Client: My target is the ascorbate-specific EIIA component of a Bacillota phosphotransferase system, a bacterial sugar uptake pathway. I have a 93-residue minibinder against it.

Target sequence: MQIVAKENIRLGVRAAGWEEAIREAGRLLLQSGQIREAYIDHMIQSVKTLGPYIVIIPGVAIAHARPDETVLAEGVSVITLEKAVAFGNPDNDPVDIVWAFAARSNNGHLETIARLSRFLENDRDLALLRQASDADFAYRLINRTAQP

Starting binder: MSEIEKIAEEIRELLKDEDLADIVIEFLERLLEDESYLNHMRKAAERRNKRAFMGWMELGFIDISYRISDEQYEKLFELFLKFIEAVSKAKKQ

Predicted starting complex, target first:
């Protein structure tokens, strides 16, 4: 079972700031038919309302929003940024890896997030992802280390 | 009654909404089973990184901050800190 589908991975993305970075990660879910466009706006609004809580470890953000009818299927995407951007989290900025996550319920996603947390705990694999230029390599890296 | 069980009861009393409490308790139960998730939250707590800790909480039960008062959220945050400490202590035994 994989964390992220290959079509939901995009490396070396240019974004002027955190809002554009979330949009680019969300567009992968949109293009895969997993969300409606409004879910992207919901993810951005969550950061505006609650602050940059989504920057959960140094350099990594996980964008997400309330599950509602704009989520068509559960999904995960990830982008790496050509240049890191500030989200306003002084302890964990700047960010160069942005995940987007869409869930169908408030707690039905816990297994997926647990697998992602295991990947994020591996500093070496994170460093390899940051340097990756080949989507096939990134796909294998992320999904190989998700295993218990 | 263990400290972990006592904290879970305090969370149920704090929220009072059975559906919300069930969401939070399910997340707590997952933390007992998932060393990596627990480790991320522990590191955030040790670094006093309140926003990162809040981020891990919000991932566990998306959107709860919109469903409770700011006062309830602050108390829930403190109970989660106590829970993380209690779980870490119990696992070292």
């Amino acid at each position: 079972m994989q964390i992220v589908a290959k079509e939901n991975i995009r490396l070396g993305v240019r974004a002027a700031g955190w809002e554009e970075a979330i949009r680019e990660a969300g567009r992968l879910l949109l293009q895969s038919g997993q969300i409606r466009e409004a879910y992207i706006d919901h993810m951005i609004q969550s950061v505006k309302t609650l602050g940059p809580y989504i920057v959960i470890i140094p350099g990594v953000a996980i964008a997400h929003a309330r599950p509602d009818e704009t989520v068509l299927a559960e999904g995960v995407s990830v982008i790496t940024l050509e240049k890191a951007v500030a989200f306003g989290n002084p302890d964990n900025d700047p960010v160069d890896i942005v995940w987007a996550f869409a869930a169908r319920s408030n707690n039905g996603h816990l297994e997926t997030i647990a697998r992602l947390s295991r990947f994020l705990e591996n500093d070496r694999d994170l460093a390899l992802l940051r340097q990756a230029s080949d989507a096939d390599f990134a796909y294998r890296l992320i999904n190989r280390t998700a295993q218990p | 009654m263990s400290e972990i069980e006592k904290i879970a009861e305090e969370i149920r009393e704090l929220l009072k909404d059975e559906d919300l409490a069930d969401i939070v308790i399910e997340f707590l139960e997952r933390l007992l089973e998932d060393e990596s998730y627990l480790n991320h939250m522990r590191k955030a707590a040790e670094r006093r990184n309140k926003r990162a800790f809040m981020g891990w909480m919000e991932l566990g039960f998306i959107d709860i901050s919109y469903r409770i008062s700011d006062e309830q959220y602050e108390k829930l945050f403190e109970l989660f800190l106590k829970f993380i400490e209690a779980v870490s202590k119990a696992k070292k035994q």

What does the site look like?

Consultant: It combines a target helix carrying His109, Ile113, Ser117 and Glu121 with loops bearing Tyr53, Ile56, His64, Arg66 and Asn106, plus Leu50 on another helix. All the structures and effects here come from prediction, with no binding measurements behind them. Each trial is compared with the parent sequence, meaning the best design so far.

Client: What does E58S do, in the binder's fourth helix?

Consultant: It is predicted to improve binding. Glu58 lies against the target's Tyr53; serine keeps that contact and adds a hydrogen bond to target His64. A short hydroxyl side chain probably suits this spot better than a long, charged one. Binder Ile62 also gains a backbone hydrogen bond with target Asn106, although binder Arg30 loses its salt bridge to target Glu111. E58S joins the parent sequence.

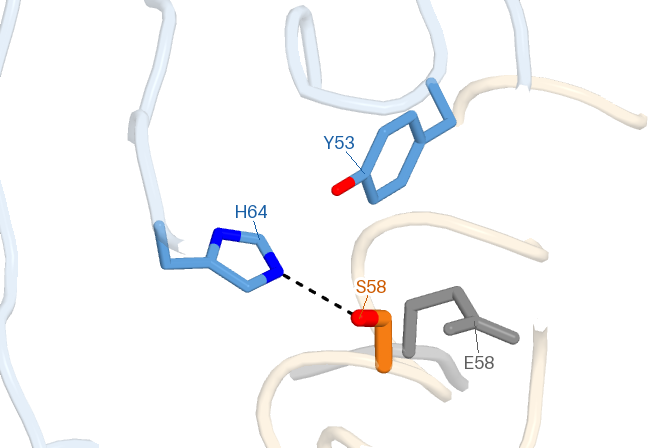
E58S beside target Tyr53 and His64, with the old side chain gray, the new one orange and target residues blue. These views use one predicted model apiece and draw its polar contacts as dashes; the description keeps to bonds found in a majority of the models.

Client: And N39L/Y66Q, in the third helix and a loop?

Consultant: Predicted affinity falls sharply. Leucine cannot make Asn39's hydrogen bond to the target's Glu121. Tyr66 rests on target Leu50 and Arg66, whereas glutamine reaches only Leu50. Either loss could matter, and the pair doesn't separate them.

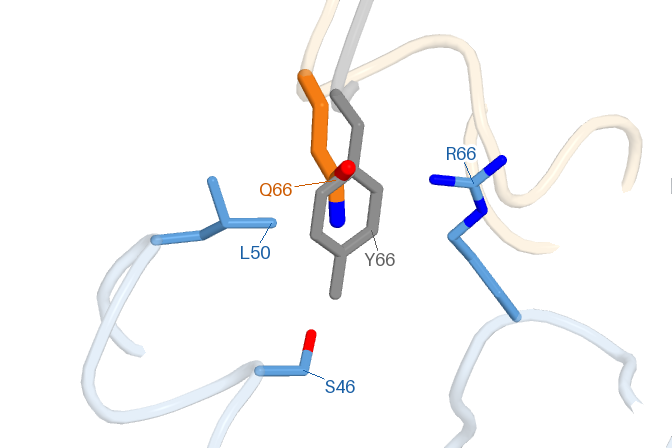
Y66Q with target Ser46, Leu50 and Arg66.

Client: What about D63A, in that same loop?

Consultant: This substitution is predicted to impair binding. Asp63 forms a salt bridge with the target's Arg66 and a backbone hydrogen bond to its Asn106. Alanine still touches Asn106 but makes neither bond, and neighboring binder Ile62 loses its backbone bond too. The negative charge likely helps anchor the loop.

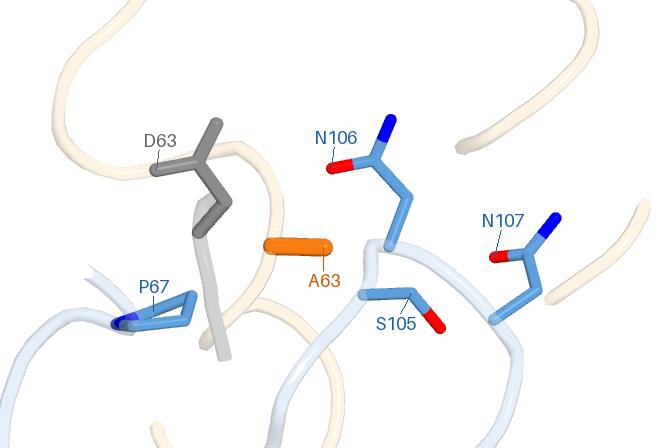
D63A, with the old binder laid onto the new pose, near target Pro67, Ser105, Asn106 and Asn107.

Client: How does R51M fare, early in the fourth helix?

Consultant: Predicted affinity is essentially unchanged, so the parent sequence stays. Arg51 hydrogen bonds to the backbone of target Leu50 and touches Tyr53. Methionine gives up the bond but lies along target Gly51, Pro52 and Tyr53, apparently an even trade.

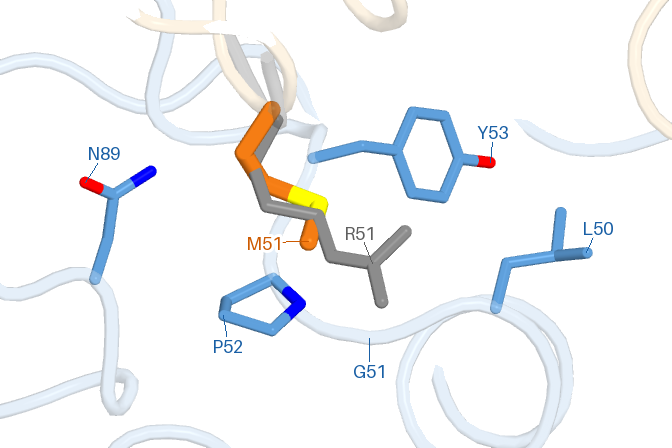
R51M with target Leu50, Gly51, Pro52, Tyr53 and Asn89.

Client: What happens with I62P in the loop?

Consultant: Predicted affinity falls. The binder's Ile62 sits against target His64, Pro67 and His109, with its backbone bonded to that of Asn106. Proline touches Pro67, Asn106 and His109 but loses His64 and the hydrogen bond. Its ring restricts the backbone and removes the amide hydrogen, which may explain the cost.

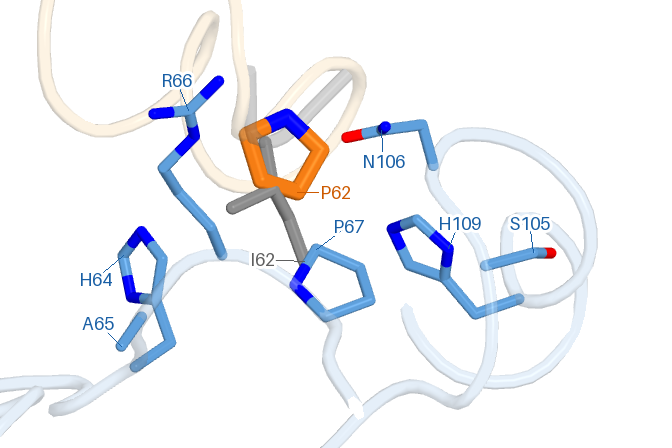
I62P among target His64, Pro67, Asn106 and His109.

Client: And M54L/S65P, in the fourth helix and the loop?

Consultant: Together they are predicted to improve binding. Met54 touches the target's Leu50 and Tyr53, while leucine keeps only Tyr53. Meanwhile proline settles against Leu50, which Ser65 only grazes. Each hydrophobic target residue thus has a nonpolar partner, and proline may stiffen the loop, though neither substitution can be credited alone. Both enter the parent sequence.

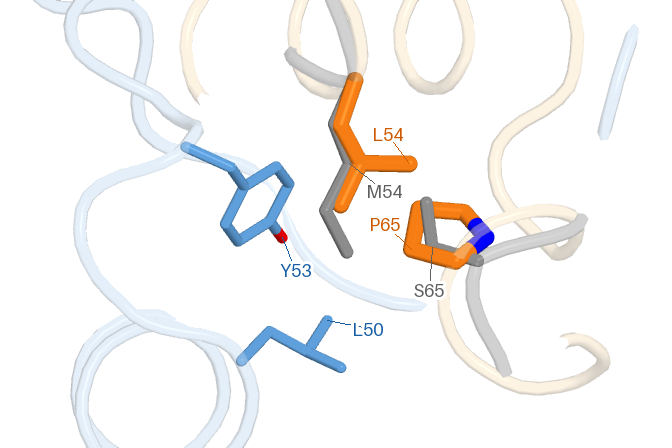
M54L and S65P with target Leu50 and Tyr53.

Client: What does A52T do in the fourth helix?

Consultant: It is predicted to impair binding. Alanine and threonine both contact the target's Ile56, and some contacts even appear elsewhere, so the contacts alone don't explain it. Threonine is larger, branched and less comfortable in a helix, any of which might count against it.

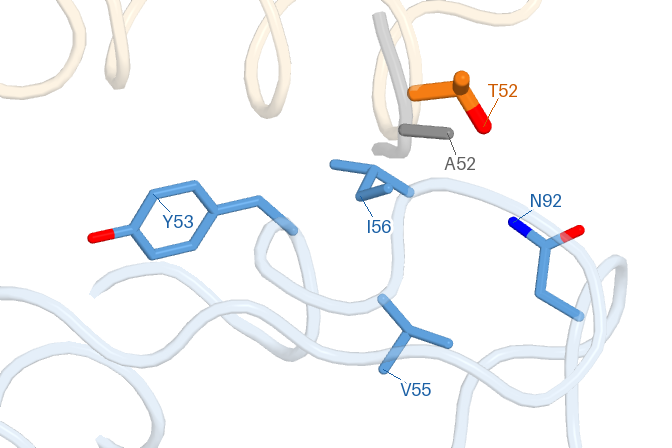
A52T near target Tyr53, Val55, Ile56 and Asn92.

Client: How about L59F/P65M, again in that helix and the loop?

Consultant: Predicted affinity drops. Leu59 nestles among the target's Ile62, His64 and Ile113, and its backbone hydrogen bonds to His109. Phenylalanine adds packing with target Phe101 and His109 but loses that bond. Methionine keeps Pro65's contact with target Leu50 and adds Tyr53. The aromatic ring may crowd the pocket, or the loop may miss its proline.

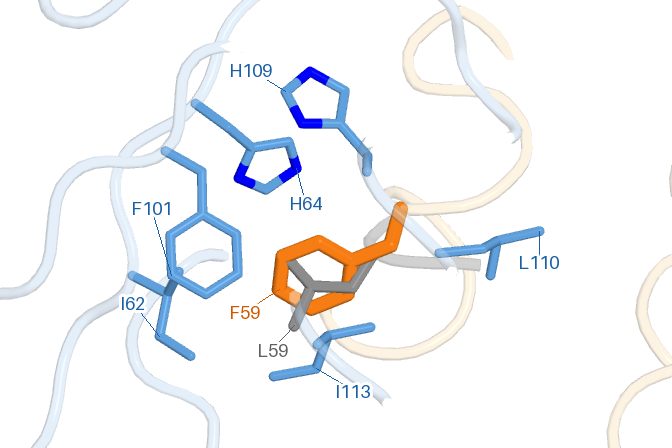
L59F among target Ile62, His64, Phe101, His109 and Ile113.

Client: And G55Q/L59Y, both in the fourth helix?

Consultant: The pair is predicted to impair binding severely. In the parent sequence, Gly55 lies just at the edge of contact with target Tyr53 and Ile56, and Leu59 occupies its pocket. The variant has no reliable modelled placement, so its contacts can't be interpreted. Added bulk on the binding face is a plausible cause.

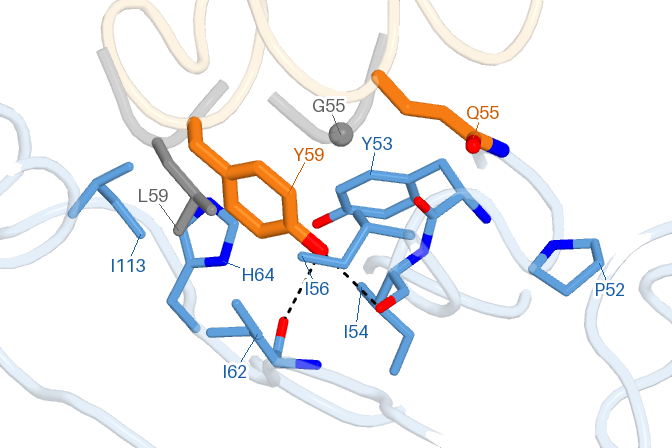
G55Q and L59Y with target Tyr53, Ile56, Ile62, His64 and Ile113.

Client: What comes of F61Y, in the loop?

Consultant: Predicted affinity rises, and the parent sequence takes on Tyr61. Both rings lie against the target's Asn106 and Asn107. The hydroxyl may suit these polar neighbors, but it makes no modelled hydrogen bond to them, so the local contacts leave the gain unexplained. Farther away, binder Ser36 gains hydrogen bonds to target Ser117.

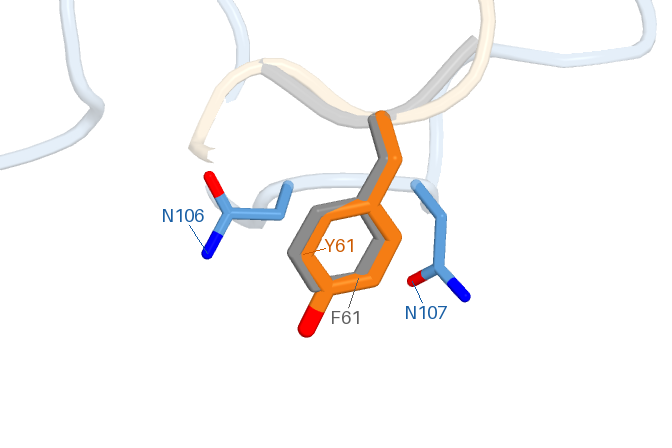
F61Y beside target Asn106 and Asn107.

Client: What about I62S?

Consultant: It is predicted to impair binding. The binder's Ile62 now contacts target His64, Arg66, Pro67, Phe101, Asn106 and His109. Serine packs only against Arg66, and although it hydrogen bonds to Asn106, the backbone-to-backbone pairing disappears. Taken with proline, this suggests the position needs both hydrophobic reach and that backbone arrangement.

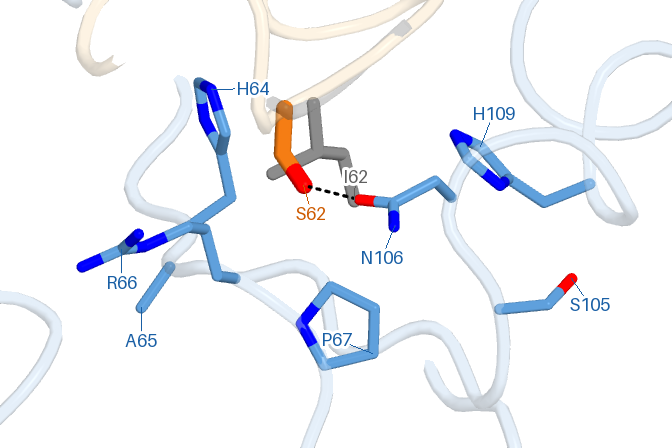
I62S among target His64, Arg66, Pro67, Asn106 and His109.

Client: How does A52Q turn out?

Consultant: Predicted affinity falls steeply. Glutamine keeps alanine's contact with target Ile56 and even adds a hydrogen bond to its backbone. However, binder Leu54 comes away from target Tyr53, and binder Pro65 from target Leu50. The longer side chain seems to disturb how the helix sits, at a cost the new bond doesn't repay.

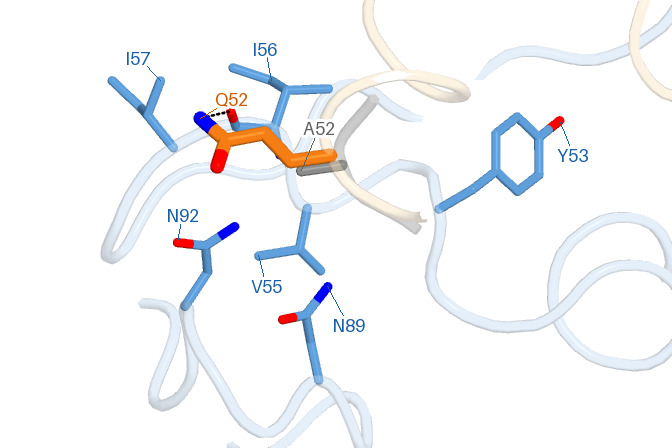
A52Q near target Tyr53, Ile56, Asn89 and Asn92.

Client: And L54N/Y66H?

Consultant: This combination is predicted to impair binding greatly. Asparagine hardly reaches the target's Tyr53, which Leu54 lies against, while histidine retains Tyr66's contacts with target Leu50 and Arg66. Binder Ser36 also loses its bonds to target Ser117. Both substitutions reduce nonpolar surface around a hydrophobic patch, which may be the problem, but their shares are unknown.

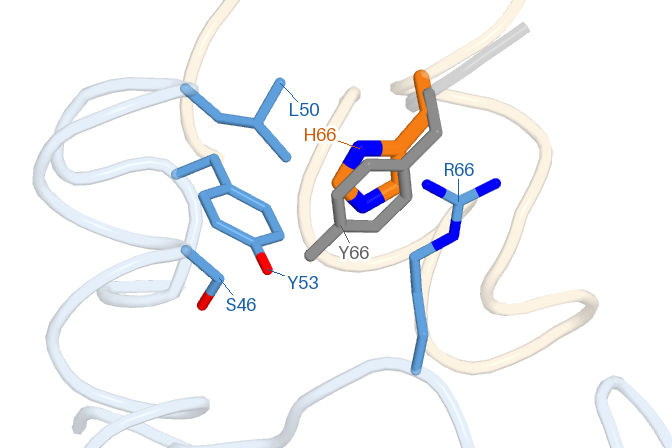
Y66H with target Ser46, Leu50, Tyr53 and Arg66.

Client: What does R51M do in the current parent sequence?

Consultant: Again, predicted affinity holds about level, and Arg51 stays. Here arginine rests on the target's Pro52 and Tyr53; methionine does likewise and adds Gly51. The long side chain appears to matter more than its charge, though only these two residues have been compared.

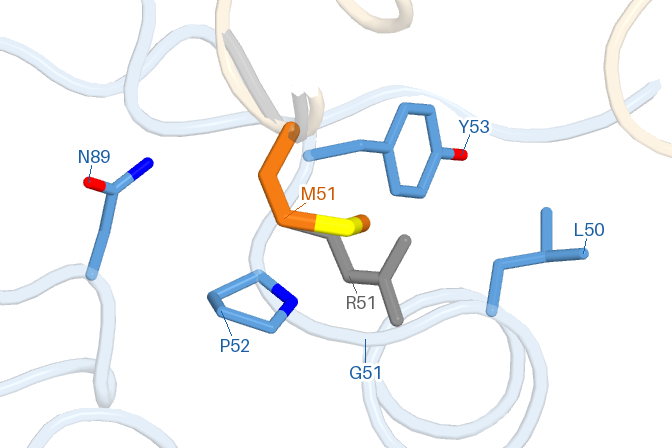
R51M alongside target Gly51, Pro52 and Tyr53.

Client: What about Y66F?

Consultant: It makes little difference to predicted binding, so tyrosine is retained. Phenylalanine covers the target's Leu50 and Arg66 just as tyrosine does. The hydroxyl therefore looks dispensable, with the ring probably supplying the useful surface.

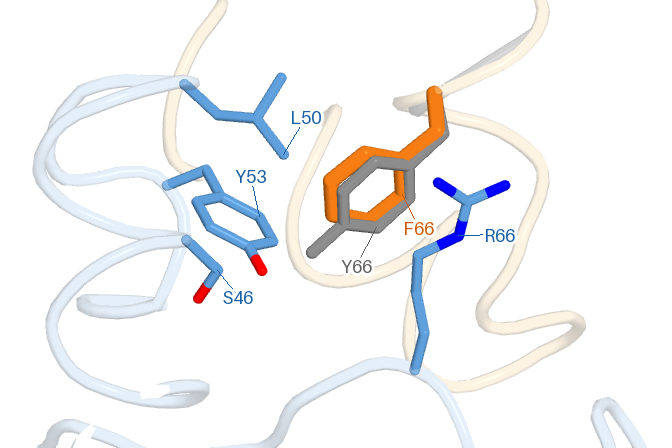
Y66F near target Ser46, Leu50, Tyr53 and Arg66.

Client: And A52Y?

Consultant: Predicted affinity falls a long way. Alanine sits against target Ile56, but tyrosine only brushes Ile56 and Asn92, and binder Trp56 loses contact with target Ile57. With threonine and glutamine also faring poorly, the simplest inference is that this spot has room only for a small side chain.

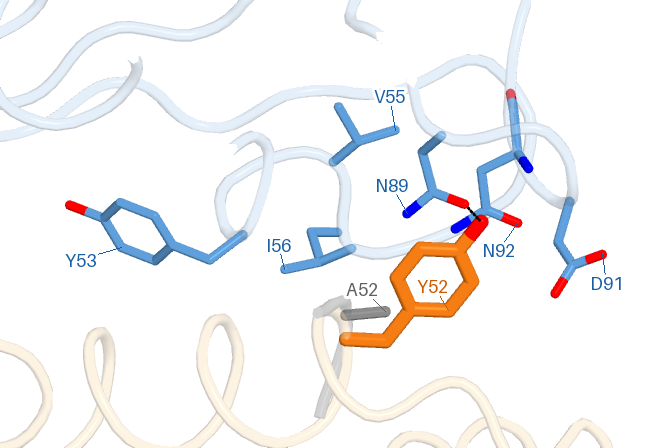
A52Y with target Ile56, Asn89, Asp91 and Asn92.

Client: What does L59Y do alone?

Consultant: It is predicted to impair binding heavily. Tyrosine keeps leucine's contacts with the target's Ile62, His64, Phe101, Ile113 and His109, and adds packing against Ile56 and hydrogen bonds to the backbones of target Ile54 and Ile62. Yet binder Ser36 loses its bonds to target Ser117, and binder Trp56 leaves target Ile57. Fitting a large, polar-tipped ring into the pocket probably strains the surrounding interface. This substitution could account for the G55Q/L59Y result, leaving the effect of Gln55 unknown.

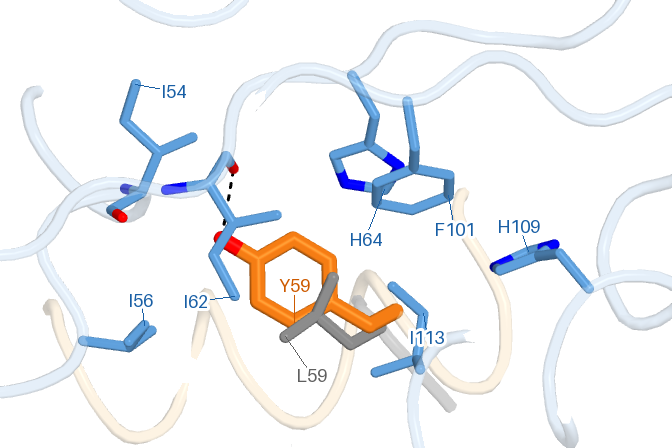
L59Y among target Ile54, Ile56, Ile62, His64, Phe101, His109 and Ile113.

Client: How does L54E fare?

Consultant: Predicted affinity declines. Glutamate touches the target's Tyr53 as leucine does, but brings a charge to a hydrophobic patch with no modelled partner to offset it. Binder hydrogen bonds from Ser36 to target Ser117 and from Asn49 to target Asn89 also vanish. A nonpolar side chain seems preferable here.

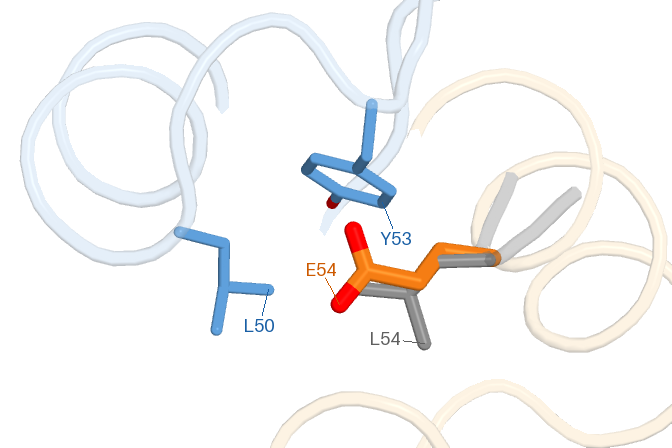
L54E beside target Leu50 and Tyr53.

Client: So which design is best overall?

Consultant: The one carrying M54L/E58S/F61Y/S65P. Its predicted affinity is far above that of the starting binder, and its interface is modelled with confidence.

Final binder: MSEIEKIAEEIRELLKDEDLADIVIEFLERLLEDESYLNHMRKAAERRNKRAFLGWMSLGYIDIPYRISDEQYEKLFELFLKFIEAVSKAKKQ

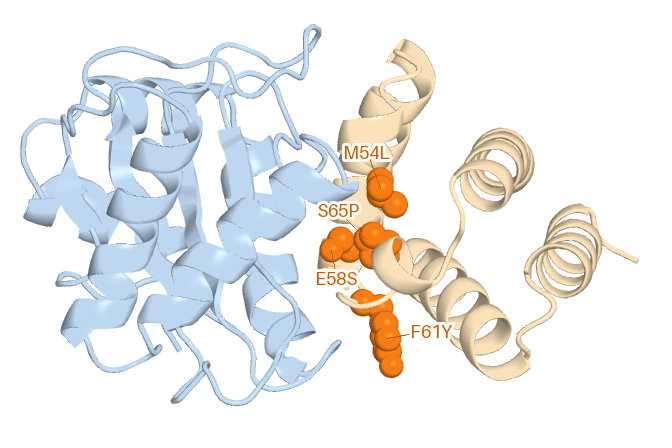
The whole final complex, with the target pale blue, the binder pale orange and side chains that differ from the start as orange spheres.

Client: What does this target want from a binder?

Consultant: The predictions favor a close hydrophobic fit with well-placed polar contacts. At the center, they favor binder Leu59 in the pocket formed by target Ile62, His64, Phe101 and Ile113, small Ala52 against target Ile56, and Ser58 bonding to target His64. In the binder's loop, they favor Tyr61 by target Asn106 and Asn107, Ile62 for packing and backbone pairing with target Asn106, and acidic Asp63 opposite target Arg66.

Around the target's Leu50 and Tyr53, the favored arrangement is binder Leu54 together with Pro65, plus tyrosine or phenylalanine at 66; binder position 51 accepts arginine or methionine. The binder's Ser36, Asn39, His40 and Trp56 also hydrogen bond to the target in the model, though none is tested alone.

On the binder, the predictions argue against enlarging 52, tyrosine and possibly phenylalanine at 59, proline or serine at 62, removing the acid at 63, and adding a negative charge at 54. Extra contacts don't guarantee a gain: Gln52 and Tyr59 both add hydrogen bonds, yet predicted affinity falls sharply with each.